Interviewer: How does a small protein grip a site where an exposed strand edge runs beside greasy side chains and scattered charges? The target is a response regulator receiver protein from Natrinema versiforme.

Its sequence is: MYKRQGRTALEQLSESIDVVLLDRHMPDITGDRVLEEIRAAGYDCWVIMVTAVDPGLDIVELDLDDYVTKPVTRAQLTRIIENLRVQSRYGDGDRRELESLSNKMETLEDEHSVEELTETEGYQRLESELKDLSDSLLEDIDE

The starting binder is: DEIVGARRIADNQMEIEFANGRPINILIAFPNPEERREILEAIRELLREELRDGRLSDDDRRILEFLLRFVEEMLQ

Computed backbone of the complex, before any changes:
Amino acid sequence: MYKRQGRTALEQLSESIDVVLLDRHMPDITGDRVLEEIRAAGYDCWVIMVTAVDPGLDIVELDLDDYVTKPVTRAQLTRIIENLRVQSRYGDGDRRELESLSNKMETLEDEHSVEELTETEGYQRLESELKDLSDSLLEDIDE
Amino acid sequence: DEIVGARRIADNQMEIEFANGRPINILIAFPNPEERREILEAIRELLREELRDGRLSDDDRRILEFLLRFVEEMLQ
Repeated sequence: MYKRQGRTALEQLSESIDVVLLDRHMPDITGDRVLEEIRAAGYDCWVIMVTAVDPGLDIVELDLDDYVTKPVTRAQLTRIIENLRVQSRYGDGDRRELESLSNKMETLEDEHSVEELTETEGYQRLESELKDLSDSLLEDIDE
Repeated sequence: DEIVGARRIADNQMEIEFANGRPINILIAFPNPEERREILEAIRELLREELRDGRLSDDDRRILEFLLRFVEEMLQ
């Protein structure tokens, strides 16, 4: 019985952890709840959900940075490696946030039709946030 | 974007080293050892398939071979 494995992940967190690979469905605590507790504790580590559960529109409200469905594809592996590289070179900042928003939007776009997404208030909010962040980065160049 | 090293820190923690950046520490919070194994096995098969590509550069082949060895070690 592998009870408490989700809570064990919470106990292992420290400022030295940059990335957490997190299963969404765990027997003692859901991955969604673990993510909530990570963020409530003030950790801003990069959280990647890795799970057999297809991403619903509910992930709009989760403070995750990437979502990977099992079985892992070549494209998903490539994206994960690139995100690690960006984090290694740039650390925290607007570029990291831009990648996080982009990953979430790609995850939704891979699983849902354009018509479904454009009618979803959460997705509209993500698009607006991405645009605002992109515009903000361009204005910083002008200064 | 070159991975130059990887180290196992614990059963569920690893460190990836990049040529032009700081090391990245990864915590693997899978609840079920069998599911962790299944993911690693899937990654292993993807790496093996990539390595069969005769068009890989020498540098790309070296990186993929390193990652494959690392994943195989984690599967032990």

Designer: It pairs its third strand with the target's strand and lays its first helix alongside. All structures and binding effects here are computed, not measured. Each step makes swaps in the binder and is compared with the parent sequence, the best design so far.

Interviewer: What does D1Y/I26Q do? D1 grazes target R85, while I26, on the pairing strand, rests against target V19, L21 and L84.

Designer: It comes out far behind in the prediction, with no reliable bound arrangement. A polar amide among those hydrocarbons is the likely cost, though the swaps aren't separated.

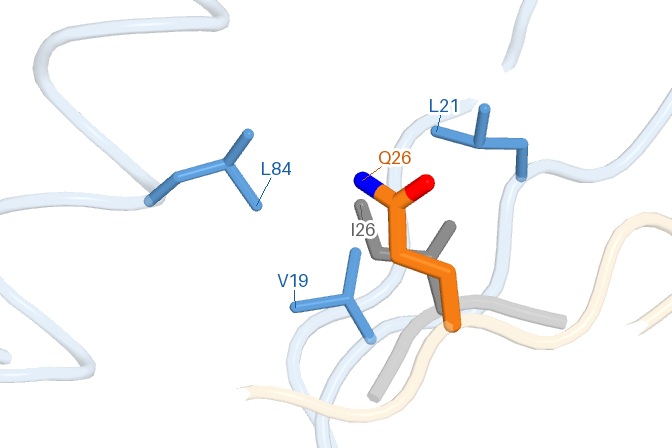
I26Q beside target V19, L21 and L84, with the old side chain gray, the new one orange and target residues blue. Dashes in these pictures mark polar contacts in a single prediction; only those that persist from model to model count as bonds in the text.

Interviewer: And I24S? On the same strand, I24 touches target D18, Q87 and S88.

Designer: This also falls far behind, and the model cannot place the binder confidently. Serine probably lacks the nonpolar bulk to seal this end of the strand.

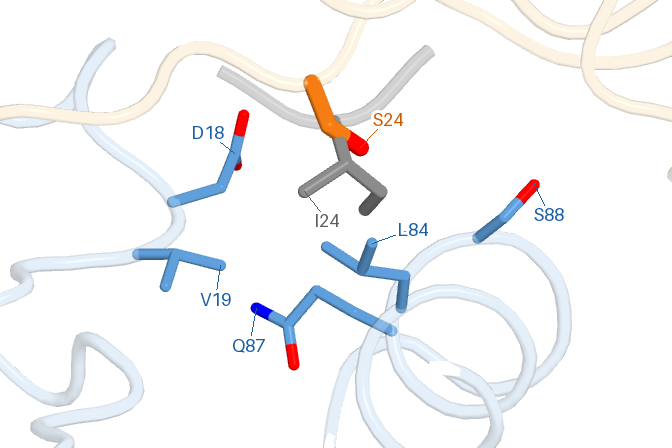
I24S with target D18, V19, L84, Q87 and S88.

Interviewer: Between those positions, N25 makes backbone hydrogen bonds to target D18 and V19. What about N25H?

Designer: The prediction is about level. Histidine keeps those bonds and touches target I17. Main-chain pairing presumably matters more here than the side chain.

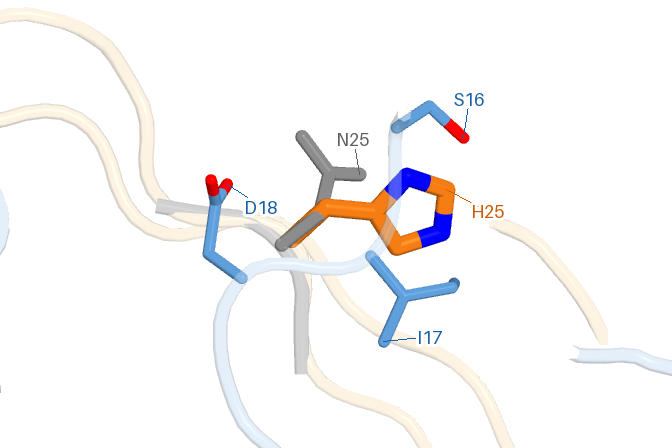
N25H with target S16, I17 and D18.

Interviewer: Take R22Y/L46Q. Loop residue R22 forms a salt bridge with target D18 and bonds to S88; helix residue L46 meets target V72 and T73.

Designer: Level again. Tyrosine loses the bridge but keeps the backbone bonds to S88, and glutamine retains leucine's partners. Neither original side chain seems essential.

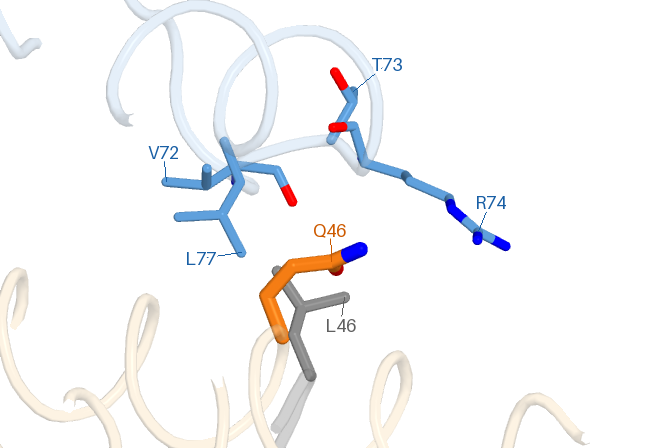
L46Q with target V72, T73, R74 and L77.

Interviewer: R22H/E50R replaces that arginine too, along with a helix glutamate that pairs with target R74.

Designer: That pair comes out behind. Histidine keeps the backbone bonds, while R50 finds no stable partner. Since tyrosine at 22 is tolerated, I suspect the positive charge placed near R74.

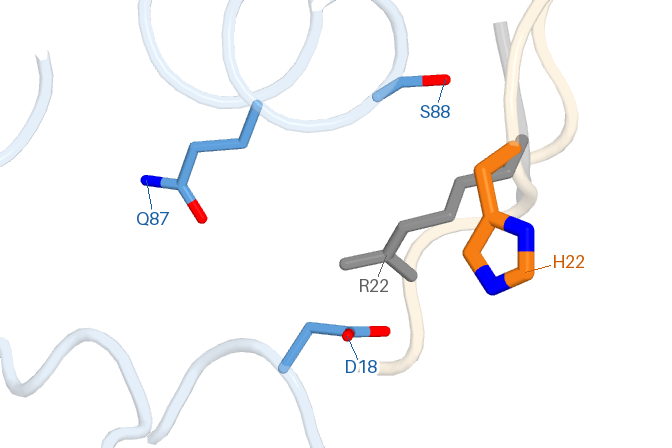
R22H with target D18, Q87 and S88.

Interviewer: How about L46A/I63M? L46 lies on target V72 and T73, and I63, in the second helix, has no lasting target contact.

Designer: It comes out ahead in the prediction and becomes the parent sequence. A46 meets target V72 and L77, and M63 reaches target I81. A smaller residue may let the helix settle while flexible methionine extends the packing, but neither can take the credit alone.

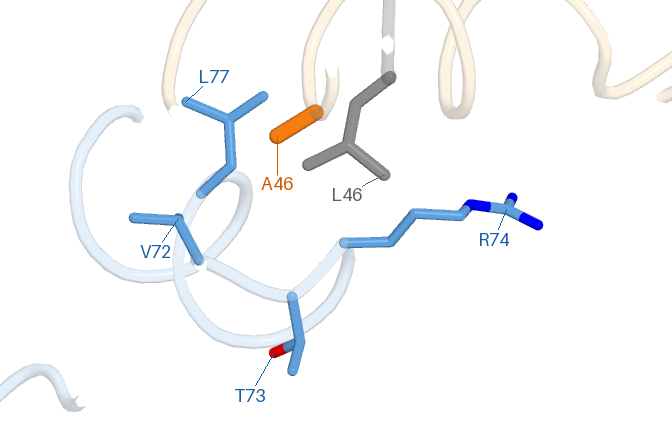
L46A with target V72, T73, R74 and L77.

Interviewer: One helical turn away, A42 only brushes target V72. What happens with A42I?

Designer: The design drops behind. Isoleucine gains no real contact, while binder I39 loses target V50 and binder E49 loses target R74. The branched side chain may nudge the helix out of position.

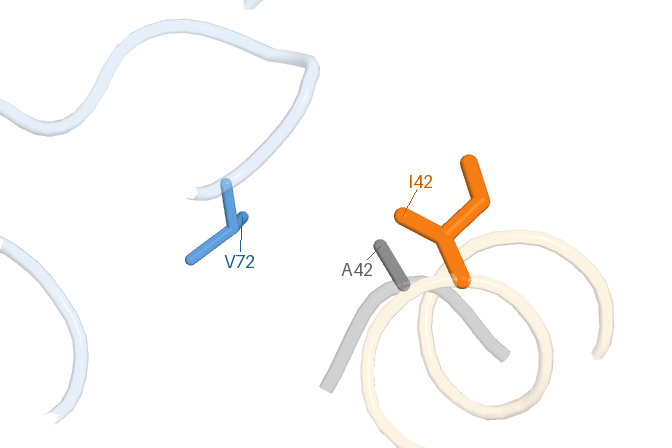
A42I with target V72.

Interviewer: And I39F? In that helix, I39 sits against target V50 and K70.

Designer: The prediction puts it far ahead, so it joins L46A/I63M in the parent sequence. The ring contacts target L21, V50, V72 and I80, apparently filling a hydrophobic pocket that isoleucine only partly occupies. Binder A29 also gains a backbone bond to target D23, extending the strand pairing.

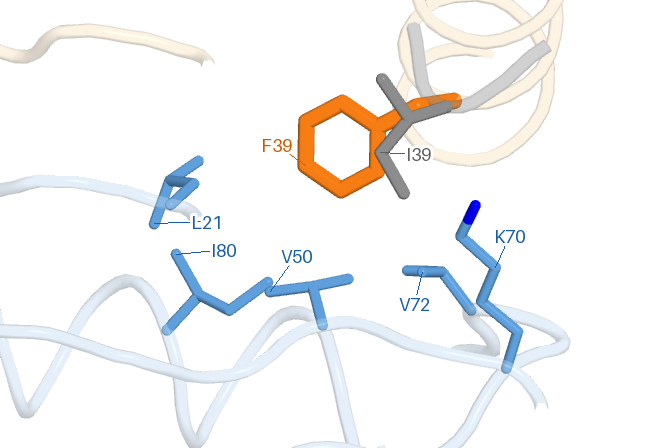
I39F with target L21, V50, K70, V72 and I80.

Interviewer: What of P33A, at the helix's start, where proline now has no steady partner?

Designer: There is little predicted change. Alanine stays clear of the target too, which probably explains it.

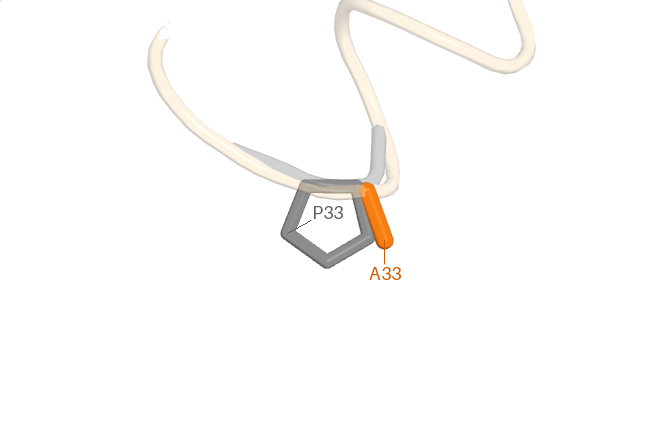
P33A, with no target residue close enough to be drawn.

Interviewer: Consider E50I/L67F. E50 holds its salt bridge to target R74, and L67 just skims target I81.

Designer: Together they land far behind. I50 touches target R74 and L77, and F67 meets I81, but the bridge is gone and binder F39 loses target I80. The new packing seems a poor trade, though the blame can't be divided from this step.

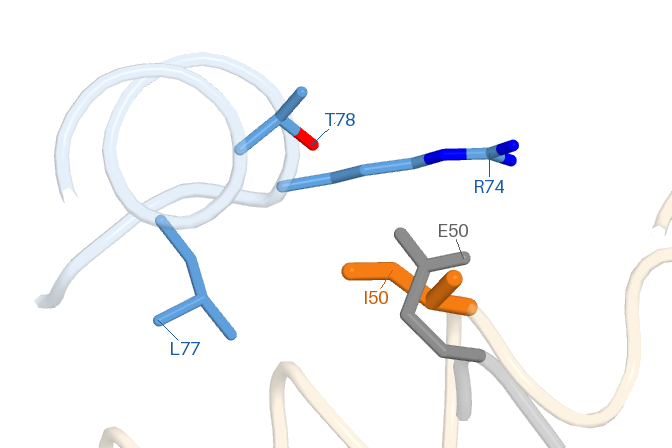
E50I with target R74, L77 and T78.

Interviewer: Back on the strand, A29 bonds through its backbone to target L21 and D23 and touches L22. How does A29I fare?

Designer: It finishes about even. Isoleucine keeps all that and adds target A9, V20 and M26. There appears to be room, but the contacts don't explain why filling it brings no predicted gain.

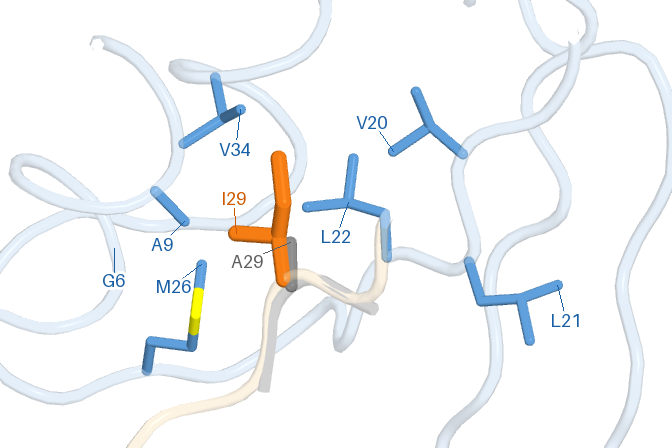
A29I with target A9, V20, L21, L22 and M26.

Interviewer: Then G21E/L27R? Loop residue G21 hardly reaches target S88. L27 lies against target Q12 and I17, its backbone paired with V19 and L21.

Designer: Far behind, in the prediction. E21 gains a salt bridge to target R89, and R27 keeps the pairing and bonds to Q12, whose bond to binder N12 is lost. Putting a charge into leucine's fairly greasy surroundings may be the cost, but the swaps aren't isolated.

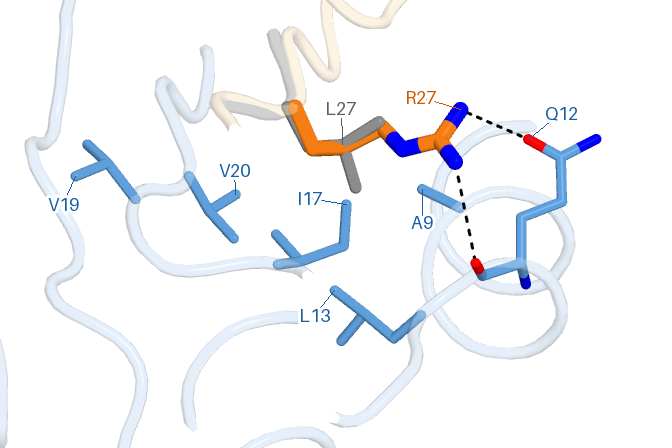
L27R with target A9, Q12, L13, I17, V19 and V20.

Interviewer: And D1K/I24E? D1 now bonds to target R85 and pairs with R89, while I24 touches target D18, V19, Q87 and S88.

Designer: This trails by a wide margin. K1 loses its partners, and E24 puts a negative charge beside target D18. Either could hurt, though the serine result also suggests that 24 needs a hydrophobic residue.

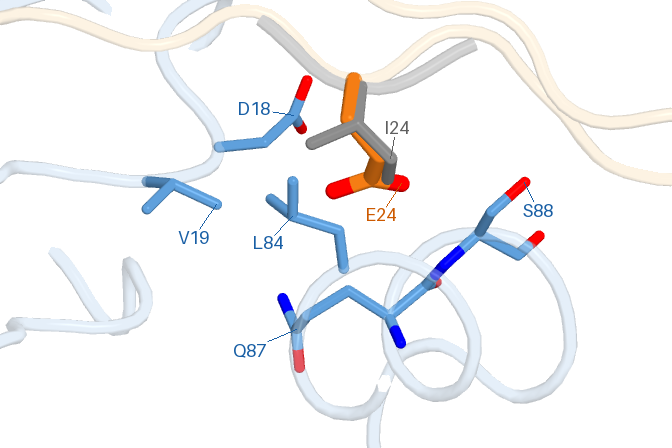
I24E with target D18, V19, L84, Q87 and S88.

Interviewer: What about E50I by itself, replacing the partner of target R74?

Designer: It comes out behind, though less than with L67F. Isoleucine again meets target R74 and L77, and binder F39 again loses target I80. Nonpolar contact apparently cannot replace the charge pair, and L67F probably adds its own penalty in the double swap.

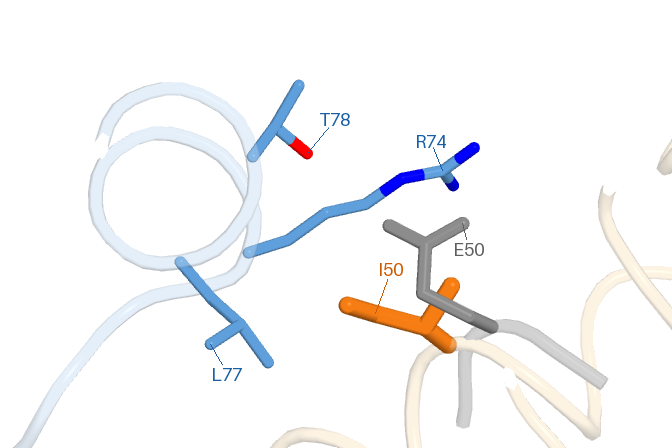
E50I with target R74, L77 and T78.

Interviewer: Take F18Y/A29G. F18, on the second strand, covers target L84, R85 and S88; A29 contacts target L21, L22 and D23.

Designer: The prediction places it far behind. Tyrosine keeps the same neighbours, but glycine loses the L22 contact and the D23 backbone bond. Glycine's flexibility may fray the strand, although tyrosine's hydroxyl could also be unwelcome.

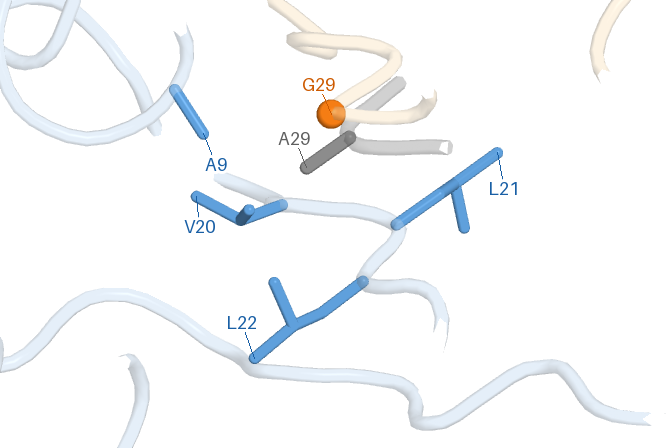
A29G with target A9, V20, L21 and L22.

Interviewer: How does G21L/E49L do? G21 is at the edge of target S88, and E49 leans on target R74.

Designer: It stays roughly level. L21 in the binder touches target S88 and R89, and L49 keeps R74. Binder R22 loses some contact with S88, perhaps offsetting any gain. Unlike E50, E49 has no salt bridge to lose.

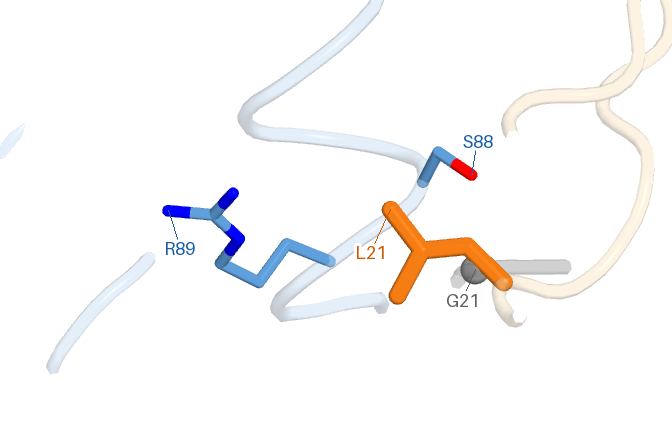
G21L with target S88 and R89.

Interviewer: And Q13D, where the second strand rests on target I17?

Designer: That one comes out behind. Aspartate scarcely reaches I17; being shorter and charged, it probably covers that hydrophobic side chain poorly.

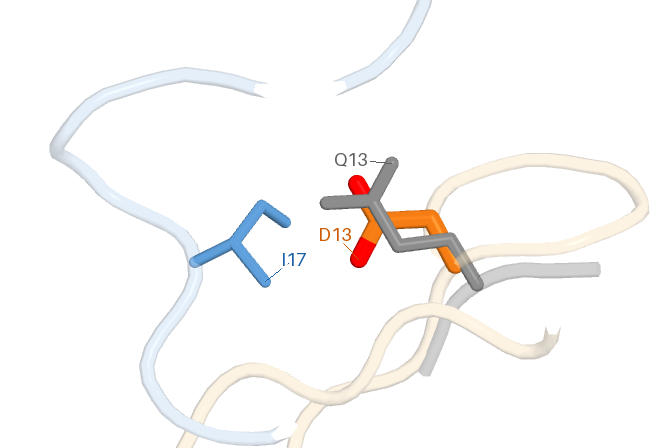
Q13D with target I17.

Interviewer: What about P31A/E50D? Loop residue P31 touches target D23, M26 and P27, and E50 pairs with target R74.

Designer: The prediction barely moves. Alanine keeps only M26, while aspartate preserves the salt bridge. That suggests charge matters more than length at 50, and that proline's extra contacts are dispensable.

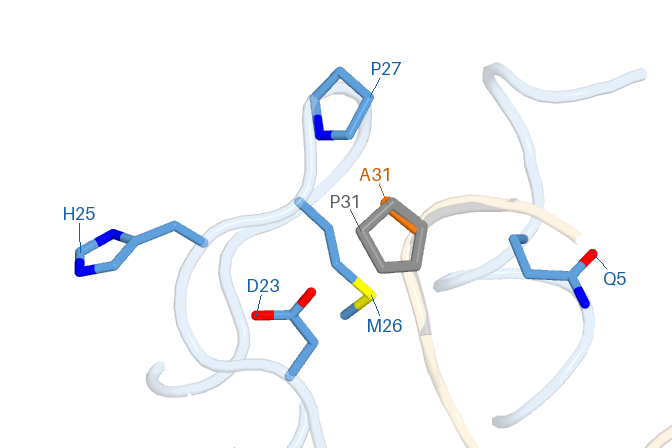
P31A with target Q5, D23, H25, M26 and P27.

Interviewer: Which design is best overall?

Designer: The one carrying I39F/L46A/I63M, which comes out far ahead of the start, with a confidently predicted interface.

Its sequence is: DEIVGARRIADNQMEIEFANGRPINILIAFPNPEERREFLEAIREALREELRDGRLSDDDRRMLEFLLRFVEEMLQ

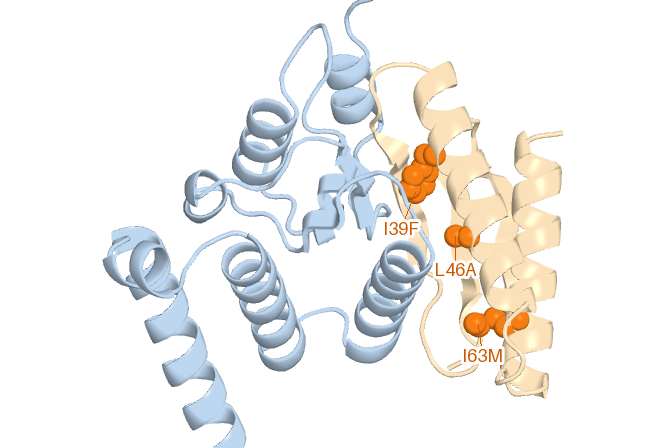
The whole final complex, with the target pale blue, the binder pale orange and side chains that differ from the start as orange spheres.

Interviewer: So what does this target want from a binder?

Designer: The predictions favor a strand whose backbone pairs with the target from D18 to D23, with a hydrophobic residue at binder position 24 and probably at 26 and 27. On the binder's helix, they favor phenylalanine at 39 for the pocket, a small residue at 42 and an acid at 50 facing target R74. Alanine at 46 and methionine at 63 help as a pair, and glutamine beats aspartate at 13. Binder positions 25 and 33 look tolerant.

They argue against polar or charged residues in the strand's hydrophobic positions, losing the acid at 50 and, less certainly, glycine at 29 or phenylalanine at 67. Extra contacts alone don't guarantee better predicted binding: added bulk pays most clearly where a pocket can receive it.